Changes to a nanobody against a DUF1320 domain-containing protein

Target, a DUF1320 domain-containing protein from the Bacteroidota/Chlorobiota group: MYTNLNEILLEFSPEELARITGDPSGVTIDQNRVQYAIDNAKDVIDSFLRSRYPTPFDVVPSLVNFIARELAIANLYEYYNHNGFLPPTIAKRKSYAMYLLRQIQEGNLQLDNIGNFVRPTVVVNKMPENRLFNDDLLDSFVEL

Starting nanobody, numbered sequentially along the chain: EVQLVESGGGLVQAGGSLRLSCVASGISIEGGWMAWYRQPPGNERDWVATIKGDKEYYADSVKGRFTVSRDNAKNTLYLQMNSLEPEDTATYYCWDHRVRIWGQGTLVTVSS

Backbone model:
């Protein structure tokens, strides 16, 4: 799992999360709806990164955890909020998470082989990009 | 500088009680969005309880046994823990959503 309910609760009060996941009284969180938002965020990340990294990650890098949390939060609003409204602050955070994800996909940010974030310094043409797997790439997966 | 300092942890027998404190400095806790989390040995941090305004929220595993509260005059957040179980053994942290900081944690050990 790239993120979890405990981490989502840093950004949502339990009442807010209960309401957005379908309980207008704000008492009961629909954990299946939360998990669905988390699972879809994971699928997006795996789709972007499988060209450079063995996905899914066994040891989740801290940068991947951050991206997953931000995308899961955005999914909660887009899937369950009234009319799919995405608050401007959440939209900016989603955009930043997608930017980071693209930088990892393109080789401008690297994850080390033990799952830690590695600051990019120089992009070398012999990075995993040069060992592309065309069938596995499914060029259409780049777009979300 | 904003700081949160947890205290009140210790060794207690199963079925016992403890009261944890989180003293805030540099920020007023009145009406704020604060939470208690715990980190069992070798595990990730788990949500325990949240207080926001006058409302309190609890994880299912602690509901009915734990009570979160605050004393605005002492600028202190509390967690009253009753009917403690060995599974409650963890380092307990308080969290403030506005400044997004954790305290240093206080260790609770529940023996059988």
């Amino acid at each position: 799992m790239y993120t979890n309910l405990n981490e989502i609760l840093l950004e949502f009060s339990p009442e807010e999360l209960a309401r957005i996941t379908g309980d207008p009284s704000g008492v009961t969180i629909d954990q299946n709806r939360v998990q669905y938002a988390i699972d879809n965020a994971k699928d997006v990340i795996d789709s972007f990164l499988r060209s450079r990294y063995p996905t899914p990650f066994d040891v989740v890098p801290s940068l991947v955890n951050f991206i997953a949390r931000e995308l899961a939060i955005a999914n909660l609003y887009e899937y369950y909020n009234h009319n799919g409204f995405l608050p401007p602050t959440i939209a900016k955070r989603k955009s930043y998470a997608m930017y980071l994800l693209r930088q990892i996909q393109e080789g401008n940010l690297q994850l080390d082989n033990i799952g830690n974030f590695v600051r990019p310094t120089v992009v070398v043409n012999k990075m995993p990009e040069n060992r592309l797997f065309n069938d596995d790439l499914l060029d259409s997966f780049v777009e979300l | 500088e904003v700081q949160l300092v947890e205290s009140g942890g210790g060794l207690v027998q199963a079925g016992g009680s403890l009261r944890l404190s989180c003293v805030a400095s540099g920020i007023s806790i009145e009406g704020g969005w604060m939470a208690w989390y715990r980190q069992p040995p070798g595990n990730e941090r788990d949500w325990v309880a949240t207080i926001k305004g006058d409302k309190e929220y609890y994880a299912d595993s602690v509901k009915g046994r734990f009570t979160v509260s605050r004393d605005n005059a002492k600028n202190t957040l509390y967690l009253q823990m009753n009917s403690l179980e060995p599974e409650d053994t963890a380092t307990y942290y308080c969290w403030d959503h506005r400044v997004r900081i954790w305290g240093q944690g206080t260790l609770v050990t529940v023996s059988s």

All structures and effects on binding described here are computed predictions rather than measurements.

Design 1. H97I, in CDR3 of the nanobody, is computed to be unfavorable relative to the starting sequence. H97 only grazes target L10 and E11, and with isoleucine there the complex has no reliable pose. A branched, nonpolar side chain may suit the neighborhood of the E11 carboxylate less well than a polar one. The starting sequence remains the incumbent.

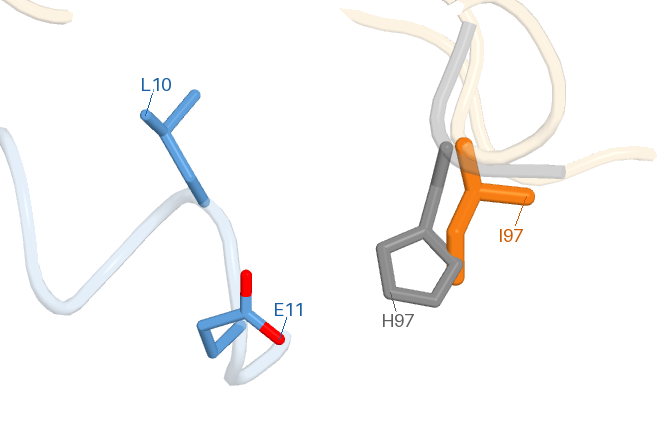
H97I near target L10 and E11, overlaid on the earlier pose, with the old side chain in gray, the new one in orange and target residues in blue. In every panel, a dashed line is a polar contact in that particular model; the text goes by what most predictions agree on, which may be fewer bonds.

Design 2. The calculation disfavors K52R in CDR2 combined with R100K in CDR3. In the incumbent, K52 forms a salt bridge with target E16, while R100 forms one with target E11 and also lies near the like charge of target R93. Both changes keep the positive charge but alter its reach and hydrogen-bonding geometry, which may matter for these pairings. The variant cannot be placed with confidence, and neither change can be blamed individually.

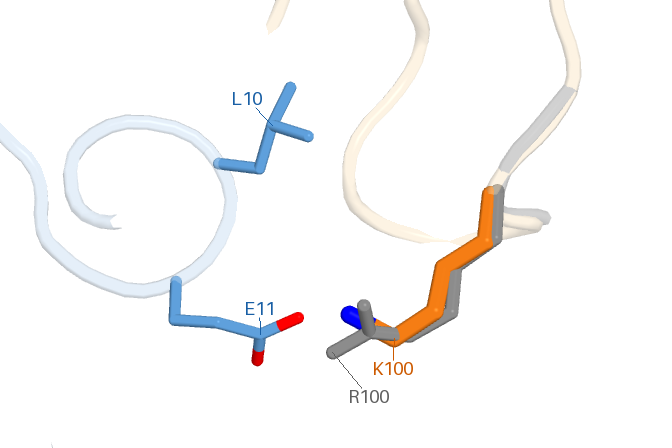
R100K with target L10 and E11, overlaid on the earlier pose.

Design 3. Y57F in CDR2, together with R100Q, is computed to be unfavorable. Nanobody Y57 lies against target P14 and E15 and hydrogen-bonds to E15. Phenylalanine keeps the ring without the hydroxyl, while glutamine at 100 has no charge to pair with target E11. No dependable pose emerges, and this design alone cannot separate the two effects.

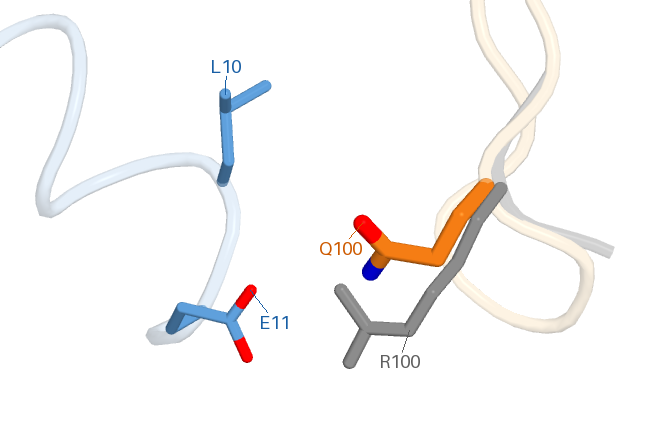
R100Q beside target L10 and E11, superposed on the earlier pose.

Design 4. Pairing T50M in CDR2 with R100N gives a design that the calculation disfavors. The small T50 side chain rests on target P14, where a longer methionine could be crowded. Asparagine at 100 is short and neutral, so it cannot reproduce the salt bridge to target E11. Either could contribute, but the placement is too uncertain to show new contacts.

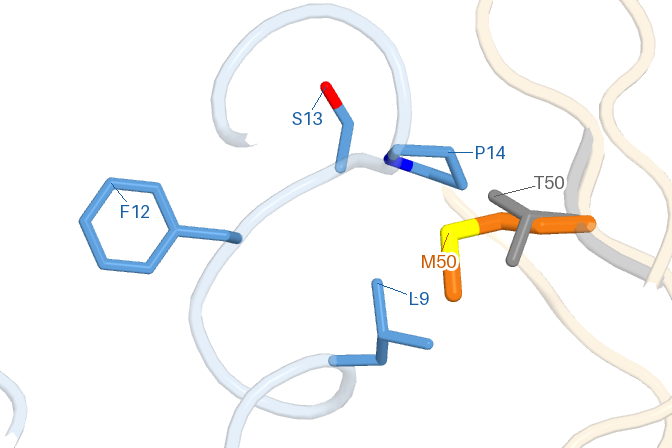
T50M near target L9, F12, S13 and P14, overlaid on the earlier pose.

Design 5. Y57R alone is computed to be unfavorable. The tyrosine that covers target P14 and E15 gives way to a long, flexible cation, and the model no longer settles on a pose. Although arginine could in principle pair with E15, the result suggests that it fits poorly against this proline-containing patch. The incumbent is still the starting sequence.

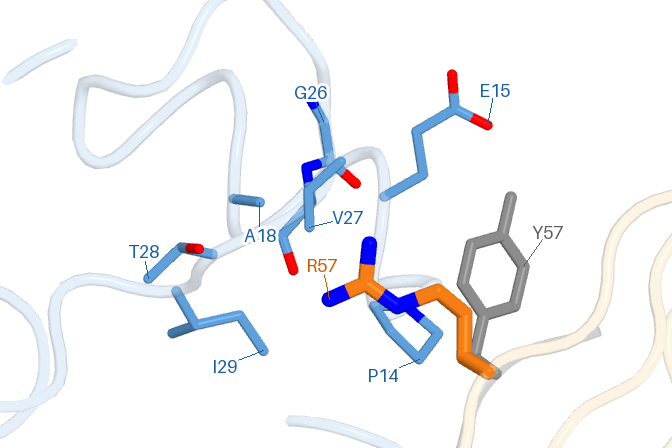
Y57R among target P14, E15, A18 and G26 to I29, superposed on the earlier pose.

Design 6. V99S, in CDR3, is favored by the calculation. Neither valine nor serine makes a persistent contact with the target, so the contacts do not explain the gain. A smaller, polar residue might affect how the loop presents the neighboring R100, but that is conjecture. V99S is carried forward in the new incumbent.

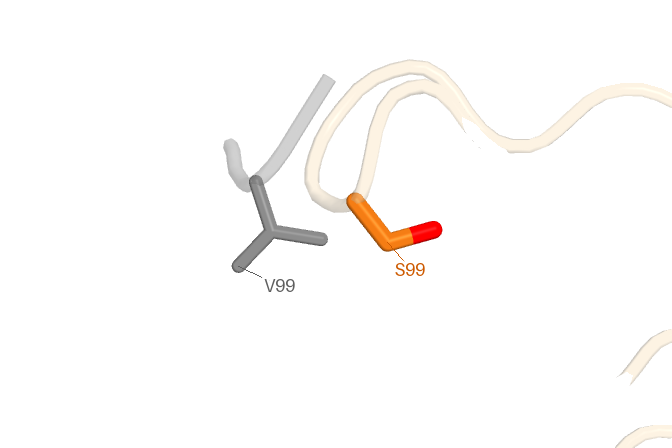
V99S, with no target residue near enough to be drawn.

Design 7. K55H in CDR2 plus W95L in CDR3 is computed to be unfavorable against this incumbent. K55 forms a salt bridge with target E15 while sitting near the positive charge of target R19, and W95 packs against target L10. Histidine is mostly neutral, and leucine offers much less nonpolar surface than tryptophan. The pair yields no trustworthy pose, which leaves each change's share unresolved.

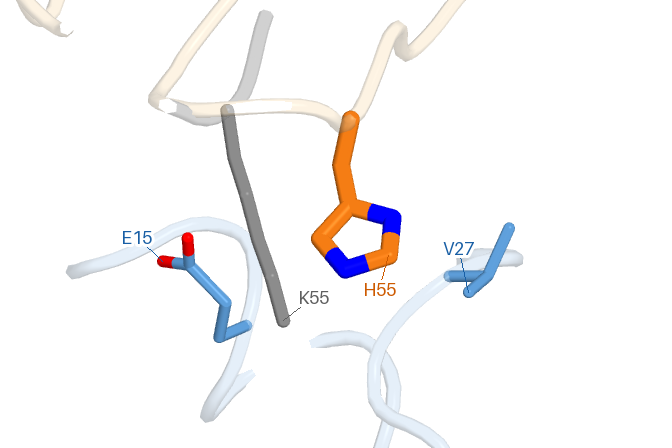
K55H with target E15 and V27.

Design 8. The calculation strongly disfavors K55R with R100M. Arginine at 55 preserves the charge that faces target E15 and R19. Methionine at 100 preserves much of arginine's length, but it cannot form the salt bridge with target E11. That loss is a plausible cause, although the variant has no reliable pose and K55R may also contribute.

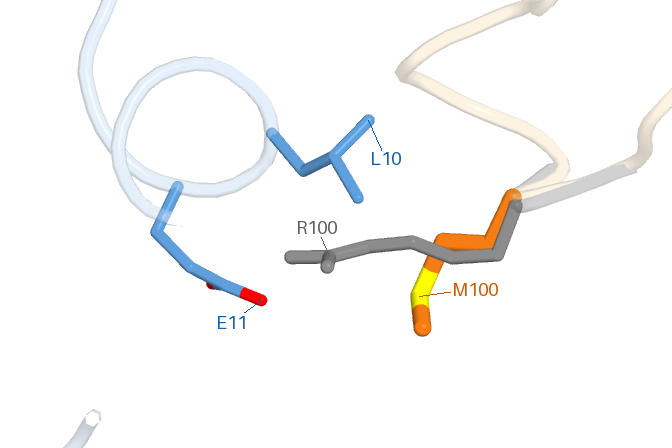
R100M near target L10 and E11, overlaid on the earlier pose.

Design 9. R100P is computed to be highly unfavorable. Here position 100 changes alone, giving up the side chain that pairs with target E11, and the complex cannot be modelled with confidence. Proline also restricts the backbone and lacks an amide hydrogen, so the penalty may reflect a distorted CDR3 as well as the missing charge.

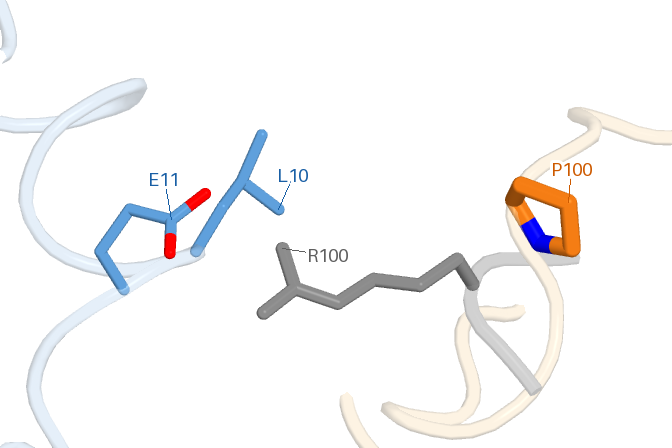
R100P beside target L10 and E11, superposed on the earlier pose.

Design 10. T50W and R100K together are strongly disfavored by the calculation. A bulky indole replaces the threonine that touches target P14, and lysine replaces the arginine that meets target E11. The pose is again uncertain. Crowding at P14 is a reasonable guess, but R100K also appears in the unfavorable design 2, so the penalty cannot be assigned to tryptophan alone.

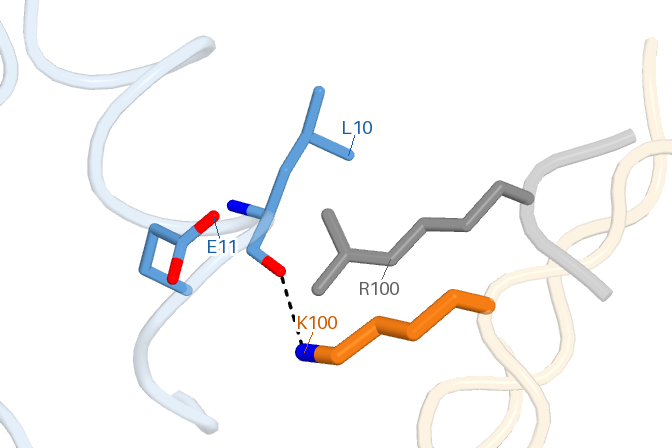
R100K with target L10 and E11.

Design 11. K55S is computed to be about neutral. The lysine's salt bridge with target E15 disappears, as does its proximity to target R19, and serine makes no lasting contact in their place. The lost attraction and the relieved repulsion may offset each other, or this ion pair may simply contribute little. The incumbent keeps K55.

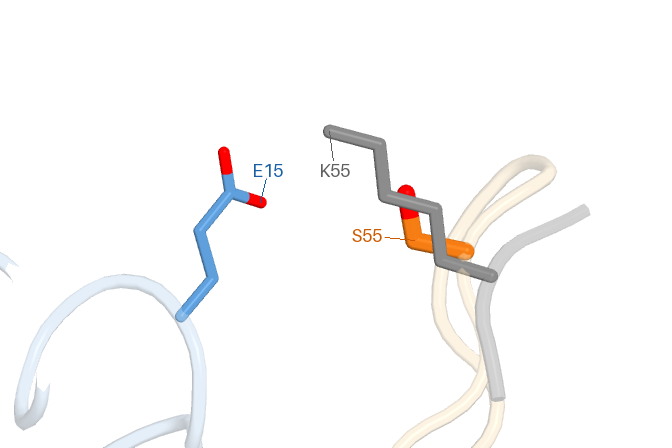
K55S and target E15.

Design 12. Y57F, this time on its own, is computed to be favorable. Phenylalanine still lies against target P14 and E15, but the hydrogen bond to E15 is gone. That bond is evidently dispensable in the model, though the contacts do not show why removing the hydroxyl helps. The result points toward R100Q as the liability in design 3, with the caveat that V99S is now present. The incumbent becomes V99S with Y57F.

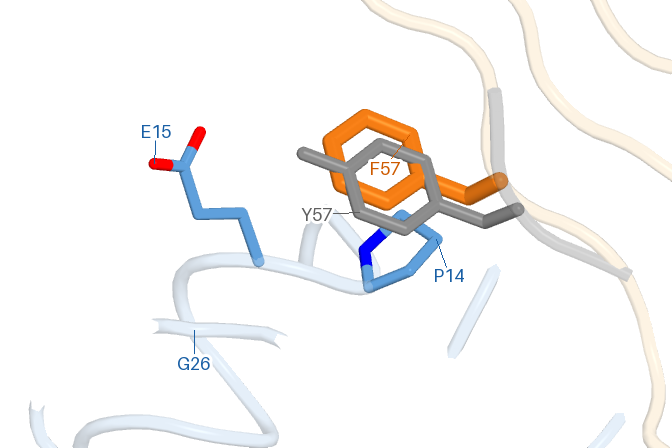
Y57F with target P14, E15 and G26.

Design 13. The calculation strongly favors E56T with F57N, both in CDR2. Position 56 has no stable target contact as either glutamate or threonine. N57 keeps the packing against target P14 and E15 and adds a hydrogen bond to the backbone of target G26, in a loop. A compact amide may suit this spot because it can touch the helix and bond to the adjacent loop at once. Removing a negative charge near an acidic target surface could also help, and neither change is tested alone. Both join V99S in the incumbent.

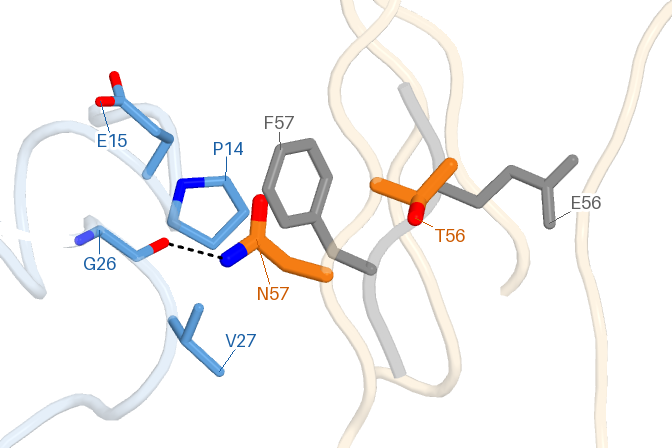
F57N and E56T with target P14, E15, G26 and V27.

Design 14. W33F, in CDR1, is computed to be unfavorable. W33 covers target E11, F12 and S13, and phenylalanine retains these contacts while also reaching L10. Elsewhere, nanobody Y37 gains a hydrogen bond to the target L10 backbone, T50 touches target S13, and K52 touches target E16. However, nanobody R45 loses its backbone hydrogen bond to target N6, and N57 loses both its packing on target E15 and its bond to G26. The smaller ring appears to shift the pose, with the new contacts failing to make up for those lost.

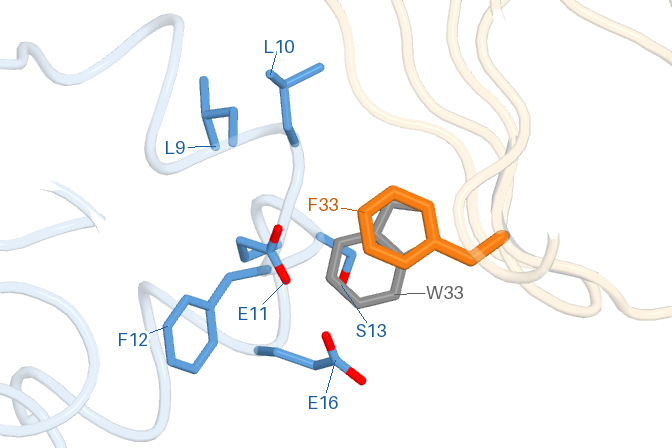
W33F with target L9 to S13 and E16, with the earlier nanobody overlaid on the new pose.

Design 15. K55H alone makes little difference in the calculation. In the current incumbent, K55 rests against target E15 without a salt bridge. Histidine does the same, and nanobody N57 gains a hydrogen bond to the E15 backbone with no clear predicted benefit. Position 55 again looks tolerant, which makes W95L the likelier liability in design 7, although CDR2 has changed since then. K55 is retained.

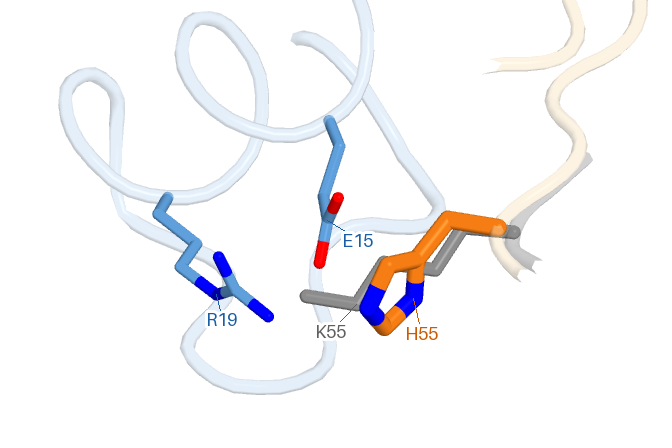
K55H with target E15 and R19.

Design 16. H97K is computed to be roughly neutral. Where histidine only brushes target L10, lysine packs against it and forms a salt bridge with target E11. Nanobody R100 already pairs with E11, so a further cation may add little, especially given the cost of ordering and desolvating a flexible side chain. The incumbent is unchanged.

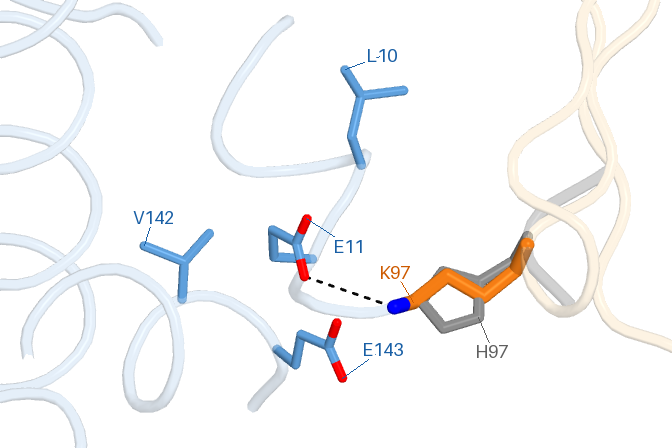
H97K with target L10, E11, V142 and E143.

The best design overall is design 13, which carries E56T, Y57N and V99S relative to the starting nanobody. The calculation favors it by a large margin over the start, and its interface is predicted with confidence.

Final sequence: EVQLVESGGGLVQAGGSLRLSCVASGISIEGGWMAWYRQPPGNERDWVATIKGDKTNYADSVKGRFTVSRDNAKNTLYLQMNSLEPEDTATYYCWDHRSRIWGQGTLVTVSS

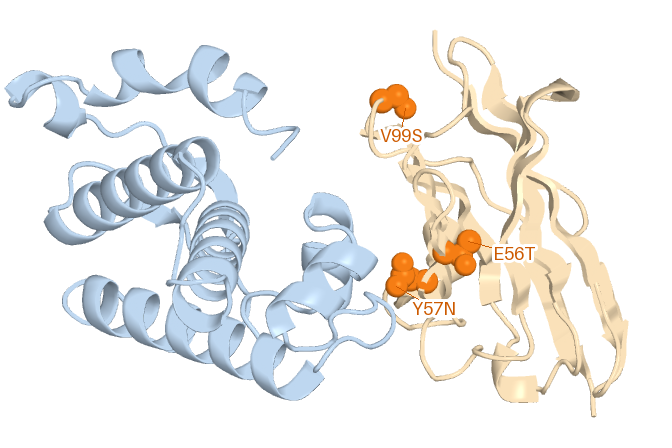
The whole final complex, with the target in pale blue, the nanobody in pale orange and the side chains that differ from the start as orange spheres.

Against this target, the predictions favor a binder that covers the largely helical stretch from N6 to E15 and reaches the loop at G26. The nanobody framework supplies much of that surface. Y37, D46 and the backbones of R45 and W47 hydrogen-bond with target N6. Aromatic side chains cover the nonpolar residues, with Y37, W102 and CDR3's W95 on target L10, and W47 on target L9 and P14. Of these, only W95 is varied, and only as part of a pair, so their importance is inferred mainly from the modelled structure.

The predictions also favor tryptophan at nanobody position 33, over target E11 to S13, and arginine at 100, facing E11. Every design that replaces R100 is disfavored, although only proline is tested alone. Near target P14, the preferred combination is a small threonine at 50 and an asparagine at 57 that bonds to the G26 backbone, accompanied by T56. Serine is favored over valine at 99 for reasons the contacts do not reveal.

The calculation argues against phenylalanine at 33, arginine at 57, isoleucine at 97 and proline at 100, and less certainly against larger residues at 50 or leucine at 95. Salt bridges are not uniformly valuable: removing the one at 55 or adding one at 97 leaves predicted binding about the same.